# Designing a minibinder against a uL30-like ribosomal protein

The target is the large ribosomal subunit protein uL30-like ferredoxin-like fold domain-containing protein.

Target sequence: MIAIIRMRGEAGTRRDVIDTFKMLRLKKIYSARLIEKTSQNIGMIRKIDNFAAWGEASEEIEKILEKPMGLKPPKGGLKSKKLKYPRGDIGYCGDKINDLIKKMI

Starting minibinder: SKELEELLKKLIRMIDEKAGEPPADVADDVMDILEYKGIMNFREGQKLMKVVMKHKDEPKSVQLREFKKALRRFMREKMAQ

Backbone model:
Amino acid sequence: MIAIIRMRGEAGTRRDVIDTFKMLRLKKIYSARLIEKTSQNIGMIRKIDNFAAWGEASEEIEKILEKPMGLKPPKGGLKSKKLKYPRGDIGYCGDKINDLIKKMI
Amino acid sequence: SKELEELLKKLIRMIDEKAGEPPADVADDVMDILEYKGIMNFREGQKLMKVVMKHKDEPKSVQLREFKKALRRFMREKMAQ
């Protein structure tokens, strides 16, 4: 399972990104959910890669996100909402997504 | 099943009350309720959202009409289980 967090709002956002967030049902900033690792879902995630953080969910995080939820801003803050992992917090971060989610509960 | 029927009536009322809002937002609000109650999973929600997005260039009334049709079908199938 992939865990994904919406990291940026709609302001100044392309229509295809807005539509993709609607299809993934990630309406609000810091909305989080589990998504099956299918080619279709990965294709959608790639469209929003600059606006979300995502990676492979651990068993612990799969239990926490069994139902989608709105997360809090991360404790200790973020490196950057504009830069990709590892310089910032955006895009694919592998299993580091689990550490990020824990800071946002 | 009577509980699901009453829920459907409430959700249809909610859609009608929110007819002025963006249809994808209204659909998302409805599906959030169903997901929270354990009635709908992610794949089922994507299918219903696809109905709204399929009609995204049409009037809001058309998008909501098609969503309500899909929602009624979904709920009827759940009642039959």

All structures and binding effects described here are computed predictions, not measurements.

## Helix 2 and its neighbours

What happens when D32W replaces an aspartate in the binder's helix 2 with tryptophan?

Result: Predicted affinity rises sharply. D32 forms a salt bridge with target R25, whereas W32 hydrogen-bonds to that arginine's backbone and lies against target S31, P68 and M69. Elsewhere, binder M49 gains contact with R25, and binder D28 loses a backbone hydrogen bond to it. The broad ring probably buries enough surface to outweigh the lost charge pair, especially as binder D28 and E35 still pair with R25. This variant becomes the running best.

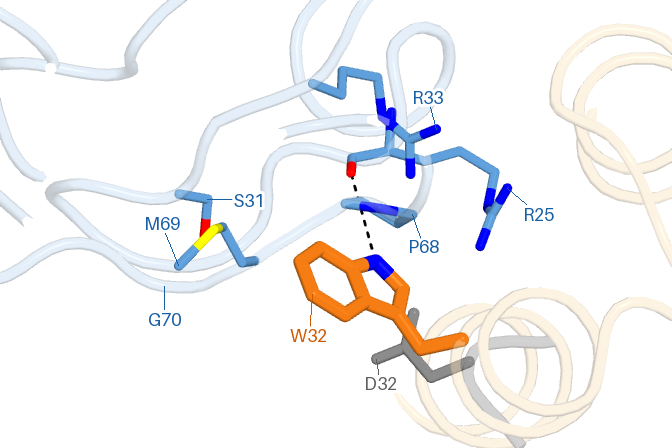
D32W beside target R25, S31, P68 and M69, with the old side chain in gray, the new one in orange and target residues in blue. These views use one predicted model apiece and draw its polar contacts as dashes; only those that persist from model to model count as bonds in the text.

With W32 in place, how does helix 2 respond to D28K, E35Q and Y36W?

Result: The modelled interaction gets much weaker, and the variant has no reliable bound arrangement. In the running best, binder D28 pairs with target R25, binder E35 pairs with target R25 and R33, and binder Y36 only grazes target K67. Reversing one negative charge and neutralizing another plausibly suits these arginines poorly, although the mutations cannot be judged separately.

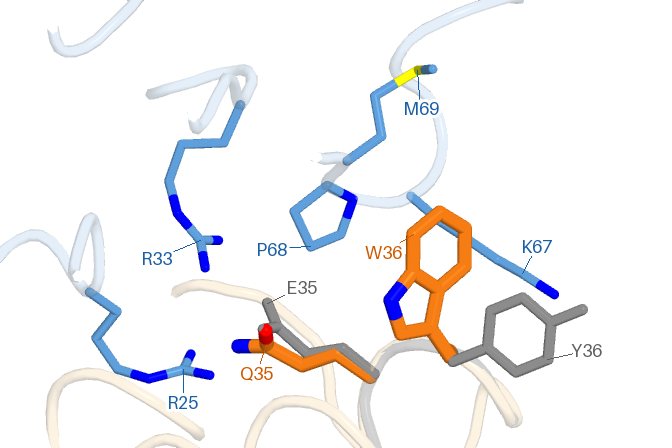
Y36W and E35Q overlaid on the earlier design's pose, near target R25, R33, K67 and P68.

What if E35A in helix 2 is combined with F42W and R43A in helix 3?

Result: This set is expected to hurt binding badly. The alanines cannot keep the salt bridges from binder E35 to target R25 and R33, or from binder R43 to target E36. Tryptophan may also crowd the spot where binder F42 meets target L24, R33 and I35. The variant's placement is uncertain, so these remain possibilities.

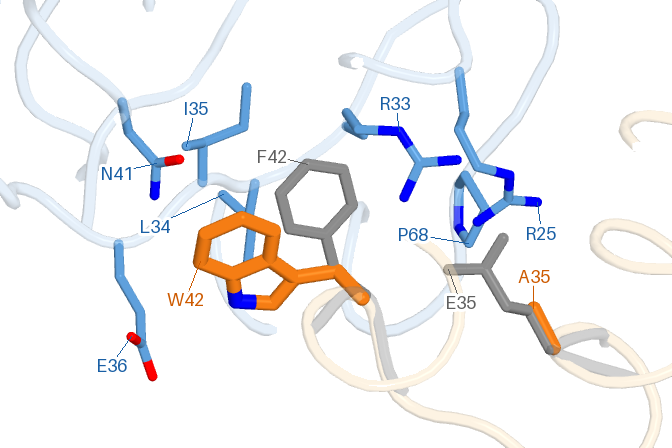
F42W and E35A superimposed on the earlier pose, with target R25, R33, I35 and N41.

## Polar contacts along helices 2 and 3

How does the binder fare with Q46Y and M53K in helix 3, plus K56H in the following loop?

Result: Predicted affinity falls steeply, and no dependable complex emerges. In the running best, Q46 hydrogen-bonds to the backbone of target M23, M53 rests on target D19, K22 and M23, and K56 pairs with target D19. A lysine beside target K22 could be repelled, and a mostly neutral histidine would be a poorer partner for D19, but neither effect is isolated.

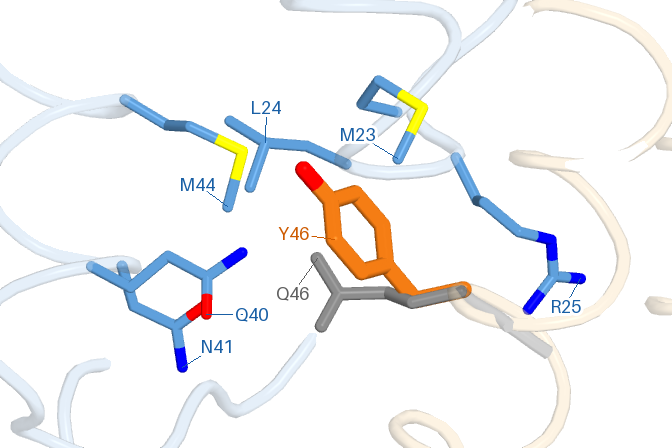
Q46Y placed on the earlier pose, near target M23, L24, Q40 and N41.

What does E35D do, shortening a helix 2 side chain by one carbon while keeping its charge?

Result: It is predicted to weaken binding greatly. Like the glutamate, D35 forms salt bridges with target R25 and R33 and touches target P68. Binder Q46 loses its hydrogen bond to the target M23 backbone, but the contacts do not really explain so large a drop. Perhaps the shorter acid reaches the arginines with poorer geometry.

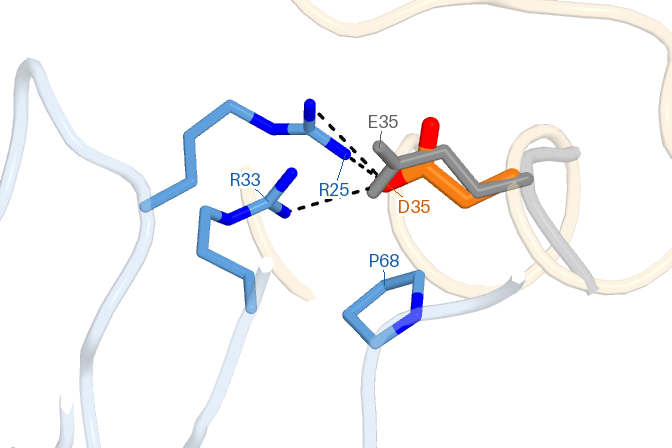
E35D with target R25, R33 and P68.

What follows when K56I puts a branched hydrocarbon in the loop after helix 3?

Result: The modelled interaction gets weaker. Binder K56 has a mixed setting, close to the like charge of target R15 but paired with target D19. Isoleucine removes both interactions and merely brushes target R15 and K22. The salt bridge appears to be worth more than relief from the repulsion.

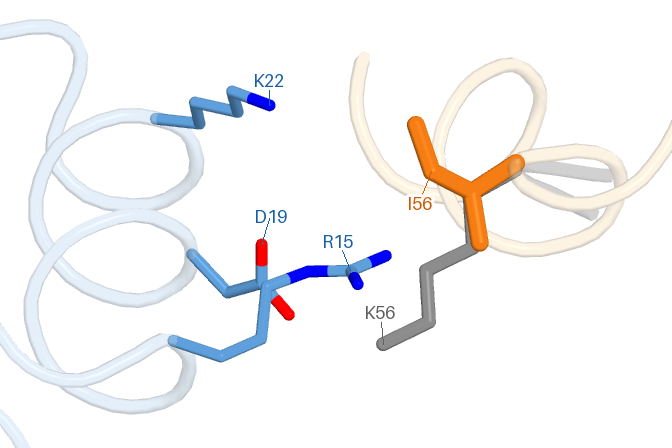
K56I with target R15, D19 and K22.

How do D28R and D29E in helix 2 perform alongside F42D in helix 3?

Result: Together they are expected to hurt severely, and the binder cannot be placed with confidence. D29E keeps the charge that pairs with target K27, but D28R puts a positive group where an acid meets target R25. F42D removes the ring lying on target L24, R33 and I35. Repulsion and the cost of burying an acid against nonpolar side chains could both contribute.

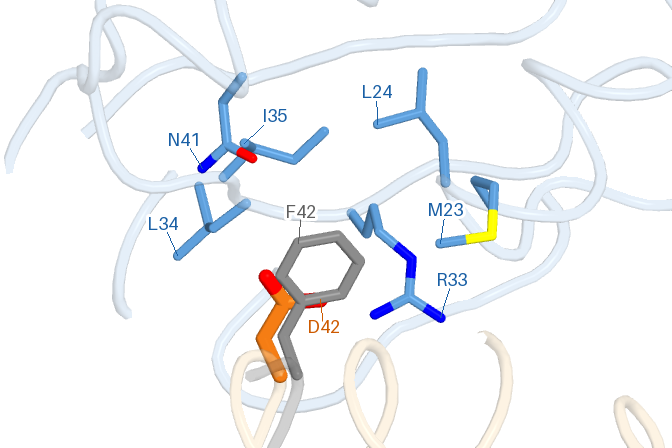
F42D overlaid on the earlier pose, among target L24, R33, I35 and N41.

What about A24K in helix 2, K50Y in helix 3 and D57T in the loop beyond?

Result: Predicted affinity falls far below that of the running best, with no trustworthy pose to inspect. Before the change, binder A24 sits against target K22, binder K50 skims target M23, and binder D57 pairs with target R15. Setting one lysine against another while removing an acid may be a poor match for these positive target residues.

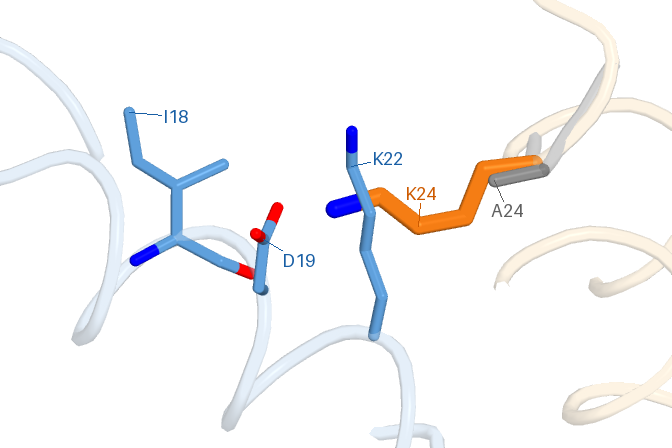
A24K superimposed on the earlier pose, beside target I18, D19 and K22.

## The face of helix 3

What is the effect of R43S, which trades a long, charged helix 3 side chain for a small polar one?

Result: Predicted affinity is essentially unchanged. The salt bridge from binder R43 to target E36 disappears, and serine finds no lasting partner. The hydrogen bond from binder Q46 to target M23 goes too, which suggests that neither contact is essential. The running best keeps R43.

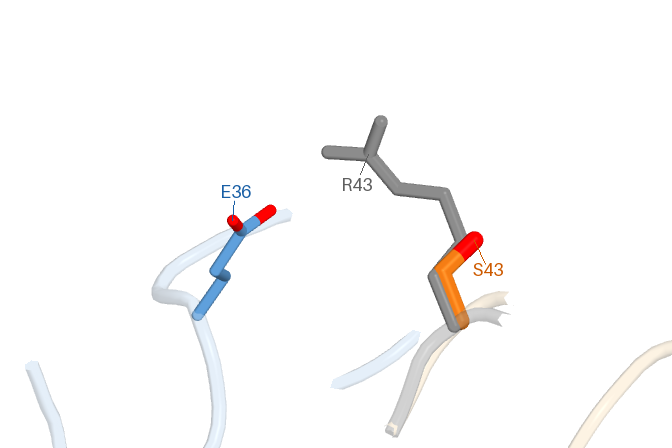
R43S with target E36.

Where does the design land with D25E in helix 2 and F42Y and R43H in helix 3?

Result: The modelled interaction becomes far weaker. Binder Y42 retains the packing on target L24, R33 and I35 and adds hydrogen bonds to target R25 and N41. Binder E25 still touches target K27 but approaches the like charge of target E10. H43 loses the link to target E36, and binder Q46 loses its hydrogen bond. Repulsion or an awkwardly buried hydroxyl might be responsible; extra hydrogen bonds do not guarantee a better prediction.

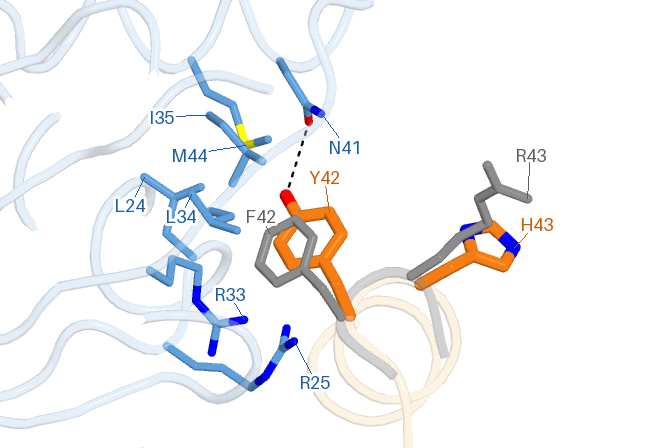
F42Y and R43H near target L24, R25, R33, I35 and N41.

What comes of M53Y alone, an aromatic substitution toward the end of helix 3?

Result: Binding is predicted to weaken substantially. Tyrosine keeps methionine's contacts with target D19, K22 and M23 and adds a hydrogen bond to D19. However, binder K56 loses its salt bridge to D19, binder A24 leaves target K22, and binder Q46 releases target M23. The rigid ring may displace neighbouring contacts that a flexible methionine accommodates.

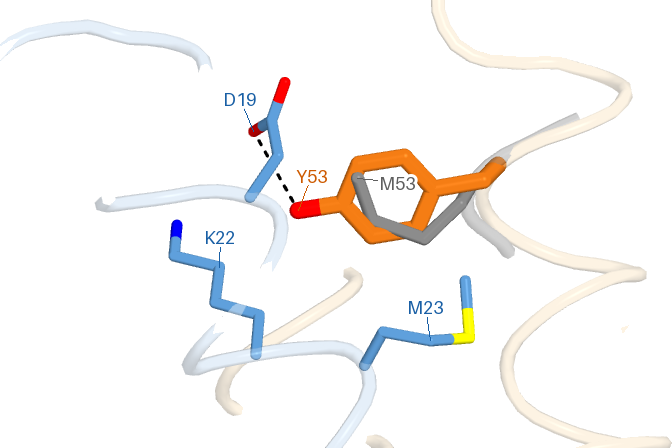
M53Y against target D19, K22 and M23.

## Around the target's R25 loop

How does a second tryptophan in helix 2, introduced by D28W, affect the design?

Result: Predicted affinity drops a long way, and the bound position becomes uncertain. The mutation removes the salt bridge from binder D28 to target R25 and adds considerable bulk. The earlier lysine and arginine at this position also belong to much poorer variants, consistent with a need for a small acid here.

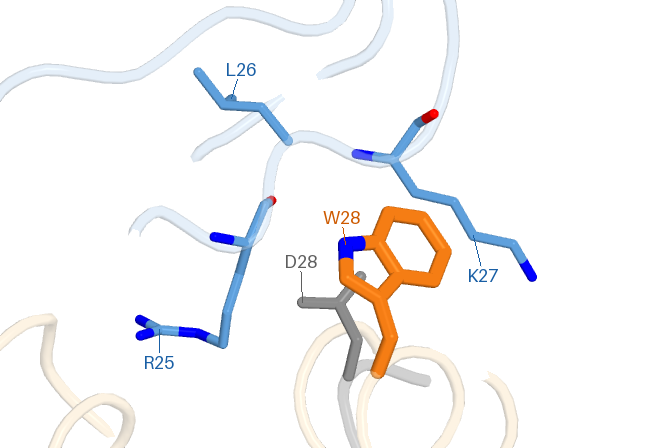
D28W laid over the earlier pose, beside target R25, L26 and K27.

And M49Q, which gives helix 3 an amide of roughly methionine's size?

Result: This mutation is expected to hurt a great deal. In the running best, M49 nestles against target M23 and R25; with glutamine, no convincing complex is predicted. An amide gives up bonds to water when it is buried, so the site probably favors a nonpolar side chain.

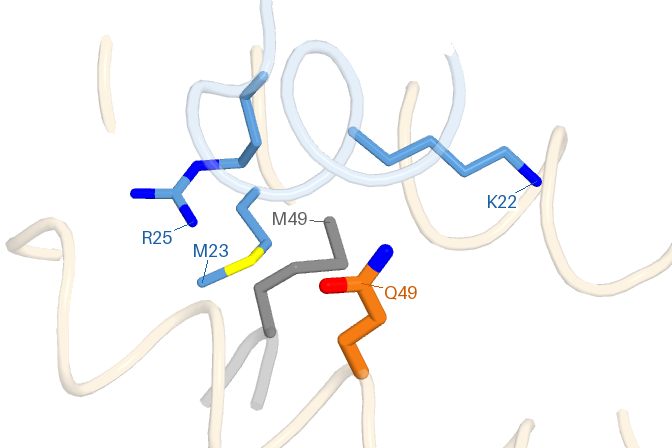
M49Q placed on the earlier pose, near target K22, M23 and R25.

## The ends of helix 2 and the start of helix 3

What happens with Y36T in helix 2, R43I in helix 3 and K56Y in the following loop?

Result: The modelled interaction weakens markedly. Binder T36 makes a backbone hydrogen bond with target K67, which tyrosine hardly reaches. I43 gives up the salt bridge to target E36, and Y56 leans on target R15 instead of pairing with target D19. Binder D28 gains contact with target K27, while binder M53 loses target K22. Losing the D19 pair may contribute, as with K56I, but its share is unknown.

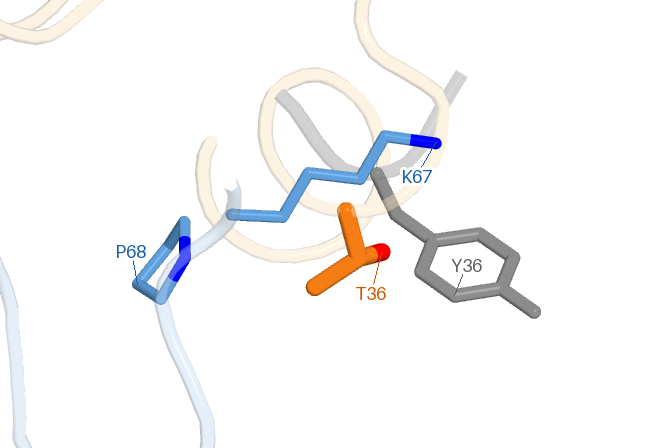
Y36T beside target K67 and P68.

How do K2R in helix 1, P22D in the loop before helix 2 and Y36R in helix 2 work out together?

Result: They are predicted to strengthen binding greatly. Binder D22 forms a salt bridge with target K22, where proline has no stable contact. Binder R36 replaces tyrosine's glancing touch with a backbone hydrogen bond to target K67 and a hydrogen bond to the backbone of target P68. Position 2 has no steady target contact in either form.

Nearby, binder D28 regains its backbone hydrogen bond to target R25 and meets target K27, while binder W32 loses touch with target S31. New anchors at both ends of helix 2 plausibly explain the gain, though no single mutation can take the credit. All three are carried into the running best.

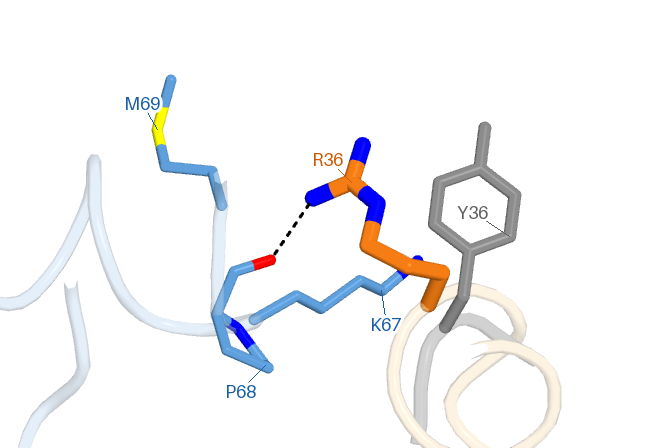
Y36R with target K67, P68 and M69.

On this background, what does F42I do by swapping a helix 3 ring for a smaller, branched side chain?

Result: Predicted affinity falls. F42 spans target L24, R25, R33 and I35, whereas isoleucine reaches only R33. Binder Q46 also switches its hydrogen bond from the target M23 backbone to target N41. Nonpolar character alone seems insufficient without the ring's reach and shape, and F42 stays.

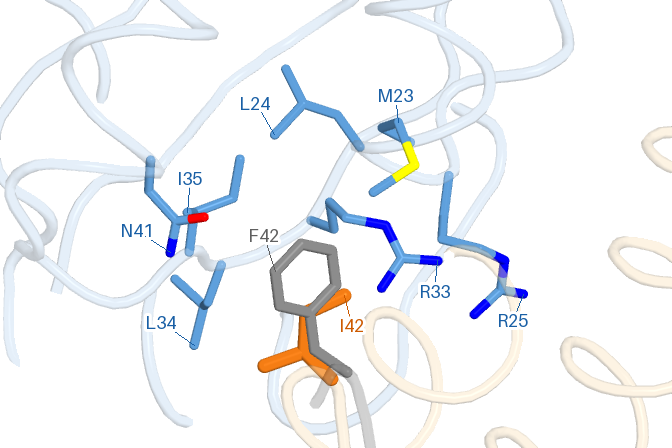
F42I among target L24, R25, R33, I35 and N41.

## The whole interface

The best design overall carries K2R, P22D, D32W and Y36R, and its predicted binding is far stronger than that of the starting minibinder.

Final sequence: SRELEELLKKLIRMIDEKAGEDPADVADDVMWILERKGIMNFREGQKLMKVVMKHKDEPKSVQLREFKKALRRFMREKMAQ

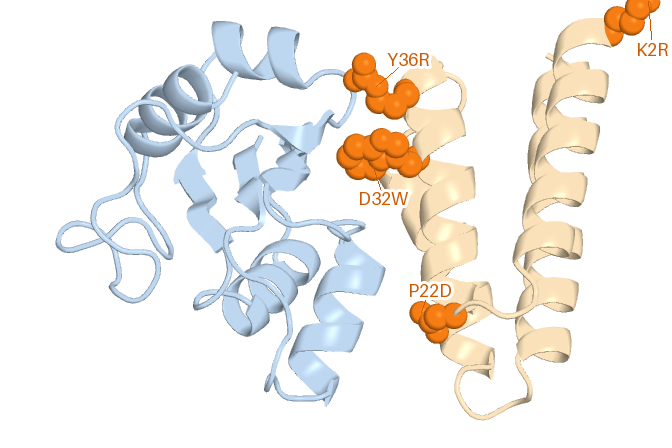
The final complex, with the target in pale blue, the binder in pale orange and the side chains changed by K2R, P22D, D32W and Y36R as orange spheres.

The predictions favor a binder that meets this target's positive side chains with acids: aspartate at binder position 28 for target R25, and the longer glutamate at position 35 for target R25 and R33. Between them, position 32 does better with tryptophan covering target P68 and M69. Aspartate at 22 and arginine at 36 are supported as part of a combination, reaching target K22 and the K67–P68 loop respectively.

On helix 3, the models prefer phenylalanine at 42 against target L24, R33 and I35, and flexible methionines at 49 and 53 around target M23. Lysine at 56 supplies a partner for target D19, while position 43 tolerates serine. The changes to avoid, by these predictions, are removing the acid at 28, shortening the one at 35, putting an amide at 49, forcing a ring into 53, and giving up the ring at 42 or the positive charge at 56.